The surface covered by this nanobody took in the helices of its target, several strands and the loops between them, and was lined with aromatic and aliphatic side chains interspersed with polar and charged ones. The target was the sodium/calcium exchanger regulatory protein 1-like from Branchiostoma, possibly a single domain of it. Every structure and outcome described here is a model's prediction, and none was tested by experiment.

Target sequence: MAGNNIAGKWKLHHNEGFEEFLEEMGAPYLARKAVGKSHPTQEIVINGDHVTIKFISMLMTREINFTIGQEFETEWSGQKNKAMARWEDGKLVMTETGARGKSTTSRYVDEDGMLQMVITSPKGLVCKRVFKKK

Starting nanobody: QVQLVESGGGLVQAGGSLRLSCAASGFTISNVFMYWYRQAPGKEREWVAAISGSGGSTRYADSVKGRFTISRDNAKNTVYLQMNSLKPEDTAVYYCNVFDANLNSEPDAYWGQGTQVTVSA

Modelled complex:
Amino acid sequence: MAGNNIAGKWKLHHNEGFEEFLEEMGAPYLARKAVGKSHPTQEIVINGDHVTIKFISMLMTREINFTIGQEFETEWSGQKNKAMARWEDGKLVMTETGARGKSTTSRYVDEDGMLQMVITSPKGLVCKRVFKKK
Amino acid sequence: QVQLVESGGGLVQAGGSLRLSCAASGFTISNVFMYWYRQAPGKEREWVAAISGSGGSTRYADSVKGRFTISRDNAKNTVYLQMNSLKPEDTAVYYCNVFDANLNSEPDAYWGQGTQVTVSA
């Protein structure tokens, strides 16, 4: 069963705990402080089991493509990670394993129509990125 | 795609100066923080300097304060590191870096291939 209500174009509304997450992941102080002034867009396209997530920032656009249930690679900061995504209780749950350990990202639309992106870091820190439909 | 190309490194005697350049392509530097890092043989990569998108905010590691100046030329999409009063301890590969913390669940950093600076006694 696909939870395709996350499909669409979404603009960042706010973050919860994201500066702390970035600190764990090695982001420098000035980069962490700049994050609150940015409102990137996330575009999600779902075609059957194939999912494309496009991230659009002031710096660049990045895209990941994957098939539900099939392992794939992501690349962040030149580091390749092993990843897989599954539908769990109407949420798109992605697990990535890299040099810092395992992280999990859950995407779902809440009762207010906001896209919730909930990230659990390798050390267990939980943060949220909340997006509004464009 | 994002590319950073450093240049201007070389061999210089202690007390000398070098100016490093970082040419950026695939994005416009005018709205993002840009960074210099360095890595000496057998050591971890360490932060050296940072400059805001406007150029109005600069920061330096304590070991280089007063000797190094970071600057930018947005028309050339290029960042510079003016290194004065060089010491043998400044010997390292110098890397330009941009950090994009706004895209996804993991932050993303882009690095150049580096330029060697060697300071002889």
């Amino acid at each position: 069963m696909a939870g395709n209500n996350i499909a669409g174009k979404w603009k960042l509304h706010h973050n919860e705990g994201f500066e702390e997450f970035l600190e764990e992941m090695g982001a420098p102080y000035l980069a962490r402080k700049a994050v609150g002034k940015s409102h990137p867009t996330q575009e999600i396209v779902i075609n059957g089991d194939h999912v494309t997530i496009k991230f659009i920032s002031m710096l660049m656009t990045r895209e990941i493509n994957f098939t539900i249930g099939q392992e794939f690679e992501t690349e962040w900061s030149g580091q390749k990670n092993k990843a897989m995504a599954r539908w769990e209780d109407g949420k798109l749950v992605m697990t990535e394993t890299g040099a810092r350990g395992k992280s999990t990202t859950s995407r779902y639309v809440d009762e207010d129509g906001m896209l919730q992106m909930v990230i659990t870091s390798p050390k267990g820190l939980v943060c949220k990125r909340v997006f509004k439909k464009k | 795609q994002v590319q950073l190309v450093e240049s201007g490194g070389g061999l210089v005697q202690a007390g000398g100066s070098l100016r490093l350049s970082c040419a950026a392509s695939g994005f416009t530097i005018s709205n993002v923080f840009m960074y210099w890092y360095r890595q000496a043989p057998g050591k971890e990569r360490e932060w050296v300097a940072a400059i805001s998108g406007s150029g109005g905010s600069t920061r330096y590691a304590d070991s280089v304060k007063g000797r190094f100046t970071i600057s930018r030329d947005n028309a050339k999409n290029t960042v510079y590191l003016q290194m004065n009063s060089l010491k043998p301890e400044d010997t390292a590969v110098y890397y330009c870096n941009v950090f994009d913390a706004n895209l996804n669940s993991e932050p993303d950093a882009y690095w150049g291939q580096g330029t060697q600076v060697t300071v002889s006694a």

Residues are numbered sequentially along each chain, not by an antibody scheme. The binder's CDR3 made most of the starting contacts, with help from CDR1 at the target's helices and its Met58–Leu59 loop. Each candidate was made from, and compared with, the best design up to that point, called the parent sequence.

The first candidate, p.Asn104Asp, put a negative charge on a CDR3 residue that had packed against the target's Phe55 and Trp76. The prediction placed it about level with the parent sequence, which was kept. The aspartate could not be positioned with confidence, so its contacts offered no explanation.

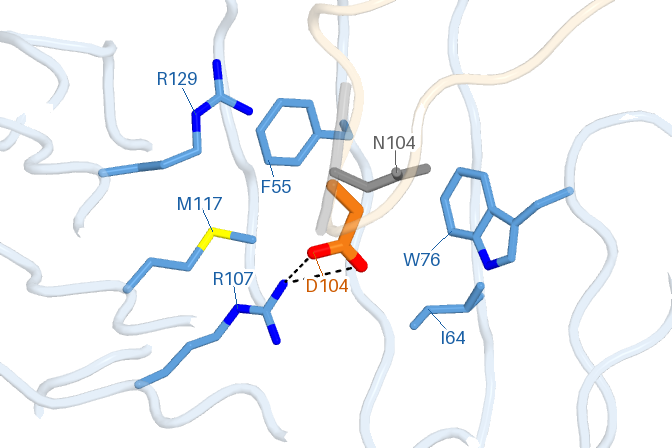
The p.Asn104Asp site near target Phe55, Trp76 and Arg129, with the old side chain in gray, the new one in orange and target residues in blue. Here and below, any dashes link polar atoms that lie close in one sampled model; the text follows the consensus of the predictions, so the two can differ.

The mutation p.Phe99Pro replaced a CDR3 ring that had rested on the target's Ala27, Pro28 and Ala31. With it, the modelled complex weakened, and the parent sequence stayed. No reliable pose emerged, but proline would plausibly cover less of this nonpolar patch while also restricting the backbone near the base of the loop.

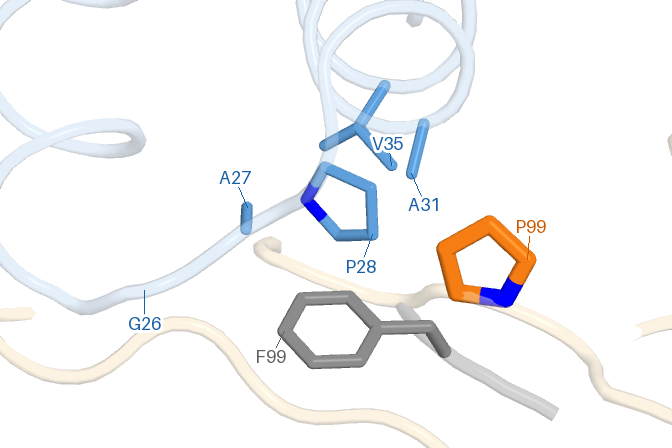
The p.Phe99Pro site beside target Ala27, Pro28 and Ala31.

Further along CDR3, p.Leu103Ser exchanged a leucine lying against target Phe55, Ser57 and Met60 for a small polar residue. In the computational screen it was predicted to strengthen binding, and it became the parent sequence. The serine only grazed target Phe55 and Trp76, and binder Asn102 lost a backbone hydrogen bond to target Arg129. Those contacts did not explain the gain, though leucine may have been too bulky for the loop to settle comfortably.

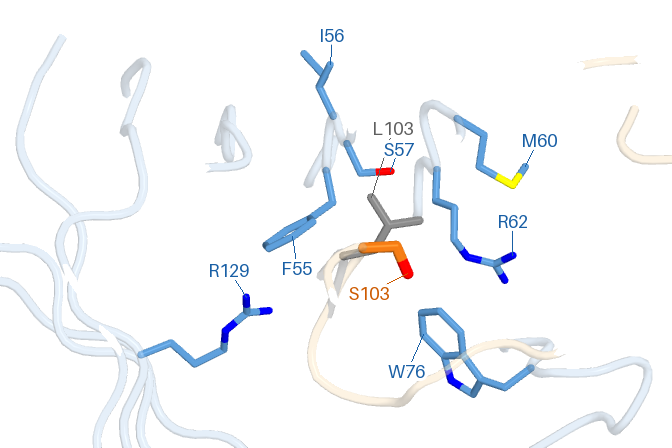
The p.Leu103Ser site with target Phe55, Ser57, Met60 and Trp76.

Next, p.Asn104Gly removed the side chain that packed on target Phe55 and Trp76, at a residue whose backbone now hydrogen-bonded to target Arg129. In a word, the prediction was better, and the mutation joined Ser103 in the parent sequence. Glycine made only glancing contact with those three residues and target Met117, while binder Asn102 left target Val35. Since glycine can adopt backbone angles that are difficult for other residues, the benefit may have come from an easier turn in a confined space.

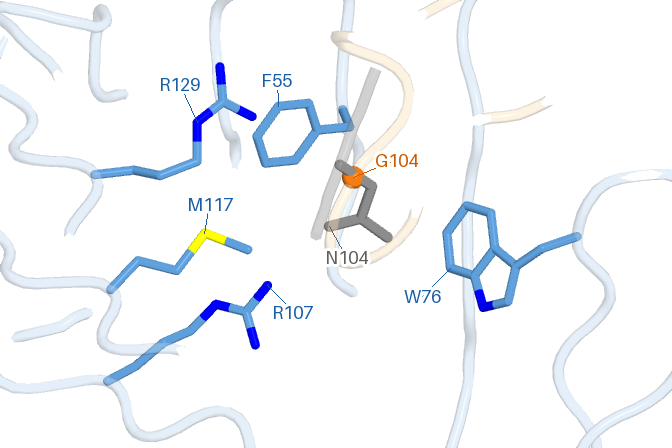
The p.Asn104Gly site with target Phe55, Trp76, Met117 and Arg129.

The candidate p.Ser105Asp altered a CDR3 serine that had hydrogen-bonded to the target's Glu96. Its modelled complex appeared about as stable as that of the parent sequence, and the mutation was not adopted. The aspartate packed on target Thr105 and formed a salt bridge with target Arg107, but it also sat near the like charge of Glu96, so attraction and repulsion may have cancelled. Elsewhere, binder Phe99 gained contact with target Leu22, and binder Tyr110 lost a hydrogen bond to target Arg62.

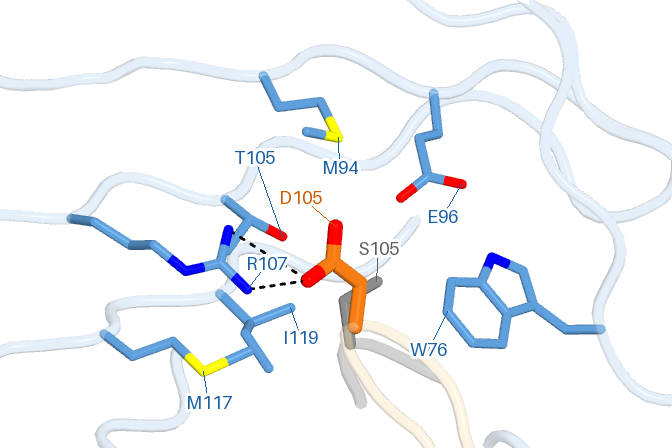
The p.Ser105Asp site with target Glu96, Thr105 and Arg107.

With p.Gly104Ser, a small side chain was added where glycine had just brushed the target's Phe55, Trp76, Met117 and Arg129. The model ranked it below the parent sequence, so glycine remained. Serine packed on Phe55 and Trp76 and made a backbone hydrogen bond to Arg129, much as asparagine had. Both had fared worse than glycine despite their closer contacts, suggesting that room or backbone freedom mattered more here than packing.

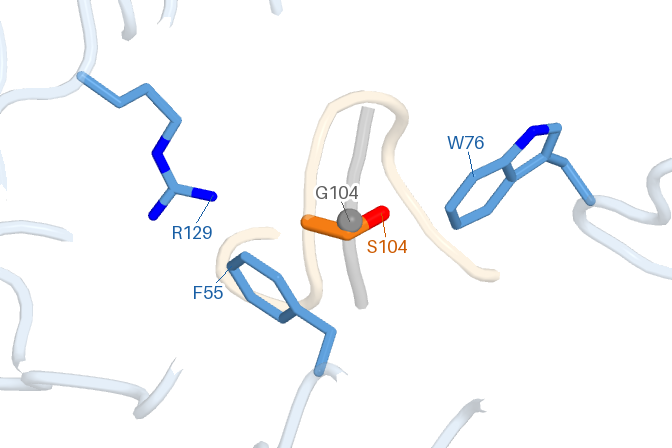
The p.Gly104Ser site with target Phe55, Trp76 and Arg129.

The mutation p.Ser105His put an imidazole ring in place of the hydroxyl that bonded to target Glu96. The predicted complex weakened as a result, and the candidate was set aside. Histidine kept a hydrogen bond to Glu96 and packed against it and target Trp76, Thr105, Met117 and Ile119. Binder Tyr110 again lost its bond to target Arg62, but that had also happened with aspartate at no net cost. Crowding by the ring was a likelier cause.

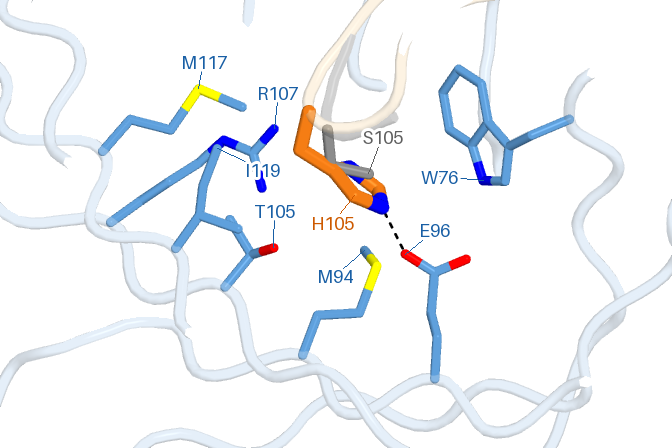
The p.Ser105His site with target Trp76, Glu96, Thr105, Met117 and Ile119.

In p.Glu106Pro, the residue replaced was a CDR3 glutamate that packed on target Met25 and Trp76 and hydrogen-bonded to target Asn81, while lying near the like-charged target Glu96. The screen predicted much weaker binding, and the parent sequence was retained. Proline touched only Trp76. Binder Pro107 picked up target Phe21, but binder Ser105 lost its bond to Glu96. Proline probably both fell short of the glutamate's partners and disturbed the neighbouring backbone.

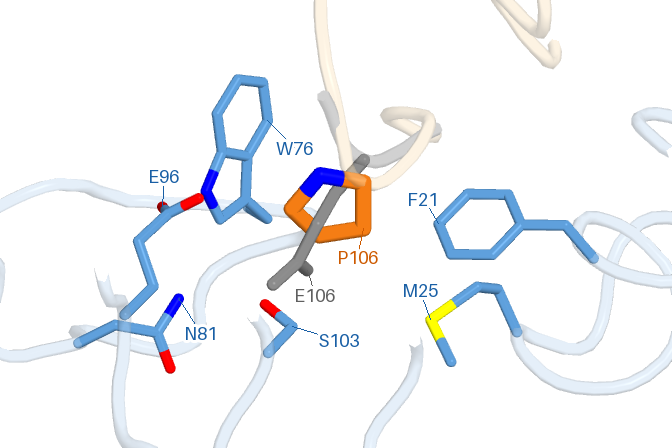
The p.Glu106Pro site with target Met25, Trp76, Asn81 and Glu96.

The candidate p.Glu106Ala trimmed the same glutamate, with its contacts to target Met25, Trp76 and Asn81, to a methyl group. The computed verdict was worse, and it too was dropped. Alanine retained only Trp76, although binder Ser105 gained contact with target Thr105. Because alanine constrains the backbone far less than proline, this pointed to the side chain itself: its packing and hydrogen bond seemed to outweigh any repulsion from target Glu96.

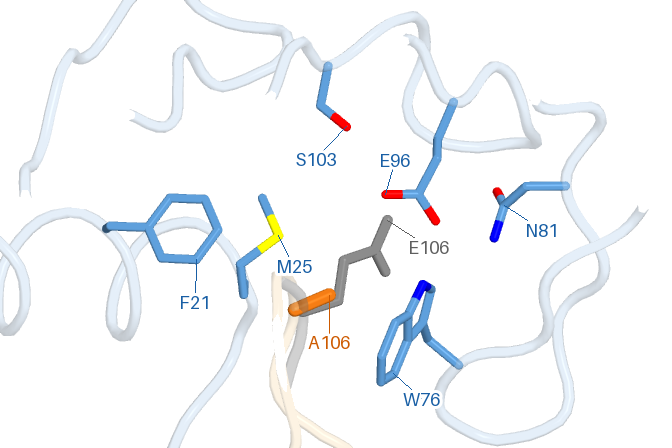
The p.Glu106Ala site with target Met25, Trp76, Asn81 and Glu96.

Toward the end of CDR3, p.Asp108Trp replaced an aspartate that formed a salt bridge with target Arg62, packed on target Trp76 and hydrogen-bonded to the backbone of target Ser77. The modelled complex looked far less stable than that of the parent sequence, which stood. The tryptophan's placement was too uncertain to read. A large neutral ring cannot make the salt bridge, however, and may not have fitted the space.

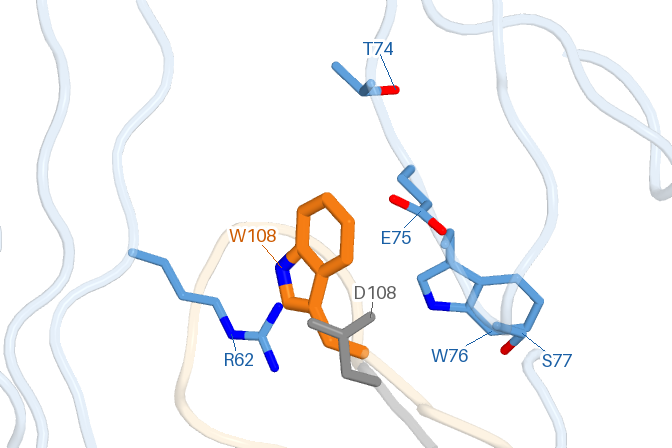
The p.Asp108Trp site with target Arg62, Trp76 and Ser77.

The mutation p.Ser105Lys brought a positive charge to the position that hydrogen-bonded to target Glu96. The prediction put it below the parent sequence, and it went no further. Lysine formed a salt bridge with Glu96, hydrogen-bonded to the target's own Ser103 and packed on target Phe21, Trp76 and Ile119. Meanwhile, binder Glu106 lost its bond to target Asn81, and binder Tyr110 its bond to target Arg62. As with histidine, a larger side chain seemed to win contacts at the expense of the loop's overall fit.

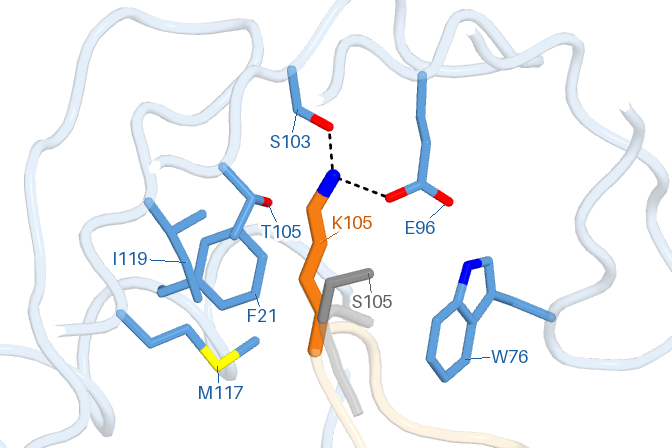
The p.Ser105Lys site with target Phe21, Trp76, Glu96, Ser103 and Ile119.

With p.Glu106Arg, the charge was reversed on the residue that touched target Met25, Trp76 and Asn81 and lay close to target Glu96. This weakened the computed complex, so glutamate was kept. Arginine preserved the packing on Met25 and Trp76 and hydrogen-bonded to target Ser103, while binder Ser105 gained target Ile119. Yet it neither bonded to Asn81 nor paired with Glu96. Length and packing alone were apparently insufficient, which implicated the Asn81 bond.

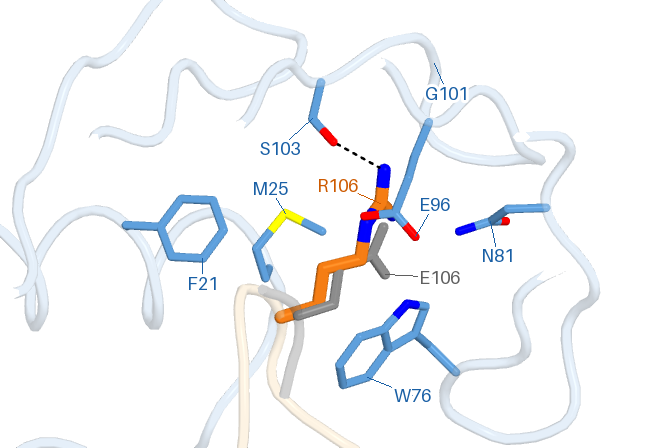
The p.Glu106Arg site with target Met25, Trp76, Asn81, Glu96 and Ser103.

The candidate p.Ser105Pro swapped the hydroxyl bonded to target Glu96 for a ring closed onto the backbone. It was predicted to strengthen binding and became the parent sequence, alongside Ser103 and Gly104. Proline gave up the hydrogen bond and packed on target Phe55, Trp76, Thr105 and Ile119. A compact nonpolar ring probably suited these surroundings, and may have steadied the turn next to glycine.

Contacts also shifted outside CDR3. Binder Val32 reached target Met58, and framework residues Tyr37 and Trp47 met target Pro28 and Leu30, respectively. Binder Phe33 left target Leu30 and Ala34, and binder Tyr35 lost its bond to the backbone of target Ala31. Some of the gain may therefore have come from a reseating of the whole nanobody.

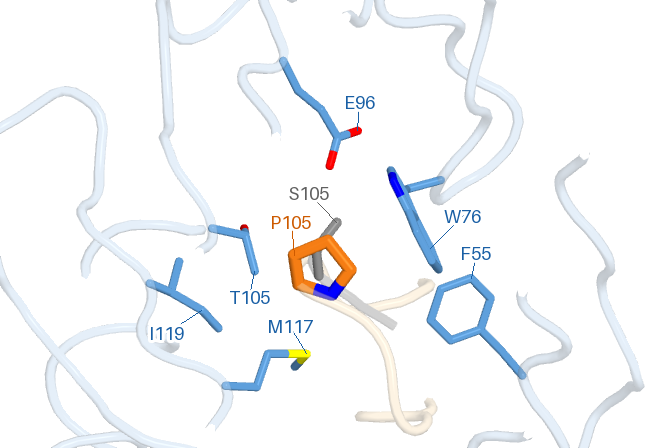
The p.Ser105Pro site with target Phe55, Trp76, Glu96, Thr105 and Ile119.

On this background, p.Glu106Leu made nonpolar the residue that still packed on target Met25 and Trp76 and bonded to target Asn81. In short, the prediction was far worse, and the parent sequence was unchanged. Leucine touched only Trp76. Binder Ala101 and Asn102 both lost backbone bonds to target Arg129, and a few new contacts, including one from Asn102 to target Ser38, evidently did not compensate. Every replacement for Glu106 had lost the Asn81 bond, making that the likeliest shared cause.

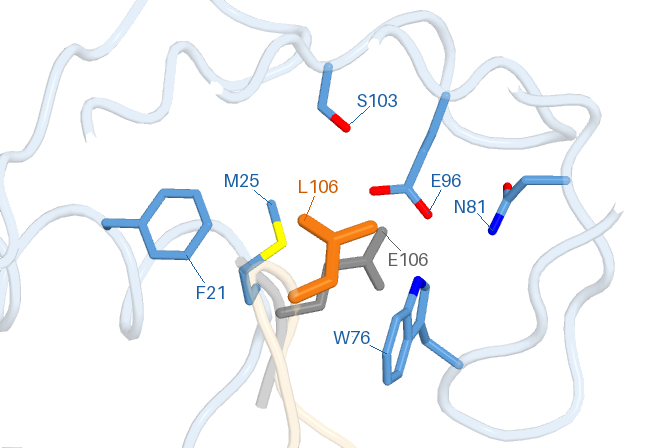
The p.Glu106Leu site with target Met25, Trp76, Asn81 and Glu96.

In CDR1, p.Val32Phe enlarged a side chain that rested against the target's Met58 and Leu59. The predicted complex appeared much less stable than that of the parent sequence, and valine stayed. Phenylalanine touched the same two residues, but the framework contacts with target Pro28 and Leu30 disappeared, as did the backbone bond from binder Ala101 to target Arg129. Binder Phe33 and Tyr35 returned to roughly their starting partners, so the added bulk may have levered the nanobody out of its newer position.

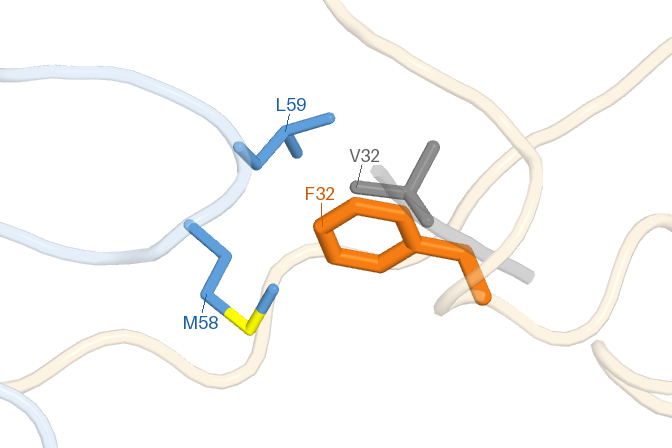
The p.Val32Phe site with target Met58 and Leu59.

The mutation p.Asp108Glu added one methylene to the side chain that paired with target Arg62 and bonded to the backbone of target Ser77. The model placed it far below the parent sequence, and it was not carried forward. Glutamate kept both interactions, so the local contacts did not explain the drop. Further away, binder Val32 left target Met58, the framework contacts were lost, and binder Phe33 and Tyr35 took over at target Pro28, Leu30 and Ala34. Holding the same partners with a longer side chain may have displaced the rest of the binder.

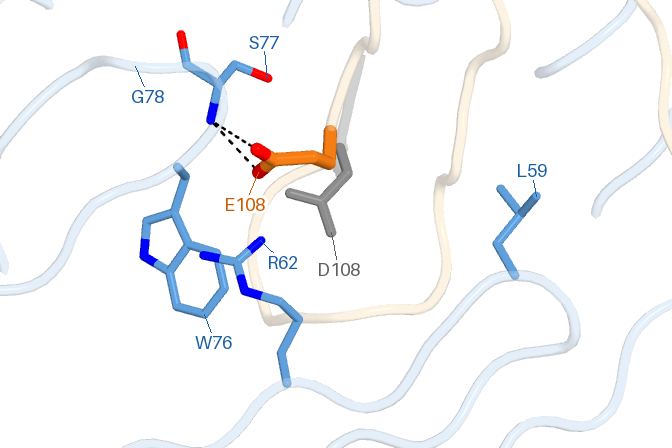
The p.Asp108Glu site with target Arg62, Trp76 and Ser77.

The best design overall was p.Leu103Ser/p.Asn104Gly/p.Ser105Pro, which was predicted to bind far better than the starting nanobody and had a confidently modelled interface.

Final nanobody: QVQLVESGGGLVQAGGSLRLSCAASGFTISNVFMYWYRQAPGKEREWVAAISGSGGSTRYADSVKGRFTISRDNAKNTVYLQMNSLKPEDTAVYYCNVFDANSGPEPDAYWGQGTQVTVSA

In this model, binder Ser103 had found partners it lacked when first introduced. It packed on target Pro40, Thr41, Gln42 and Phe131 and hydrogen-bonded to Thr41 and Gln42. The backbones of binder Ala101, Asn102 and Gly104 all bonded to target Arg129.

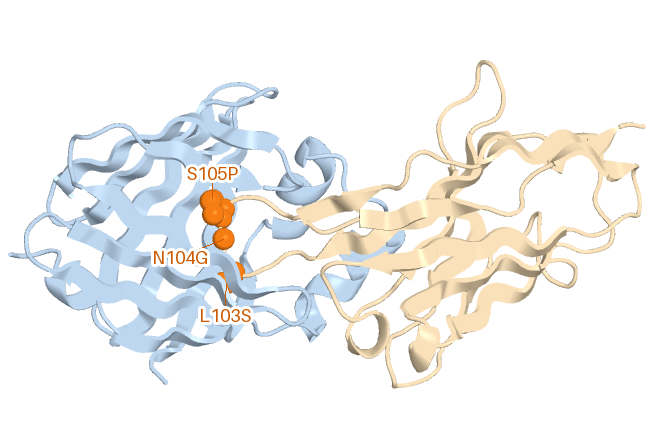
The whole final complex, with the target in pale blue, the binder in pale orange and the side chains that differ from the start as orange spheres.

Against this target, the predictions favored a compact CDR3 turn: a small polar residue at binder position 103, glycine at 104, and proline at 105 against target Phe55, Trp76, Thr105 and Ile119. On either side, they favored keeping binder Phe99 on the nonpolar patch around target Ala27 and Ala31, Glu106 reaching target Met25 and Asn81, and the short acid Asp108 holding target Arg62 and Ser77. In CDR1, valine at 32 suited the target's Met58–Leu59 loop better than an aromatic ring. They disfavored proline at 99, larger residues at 32, 103, 104 and 108, histidine or lysine at 105, and replacing Glu106 merely because it lay near another acid. Above all, they favored side chains sized to let the loop settle over those that simply added contacts.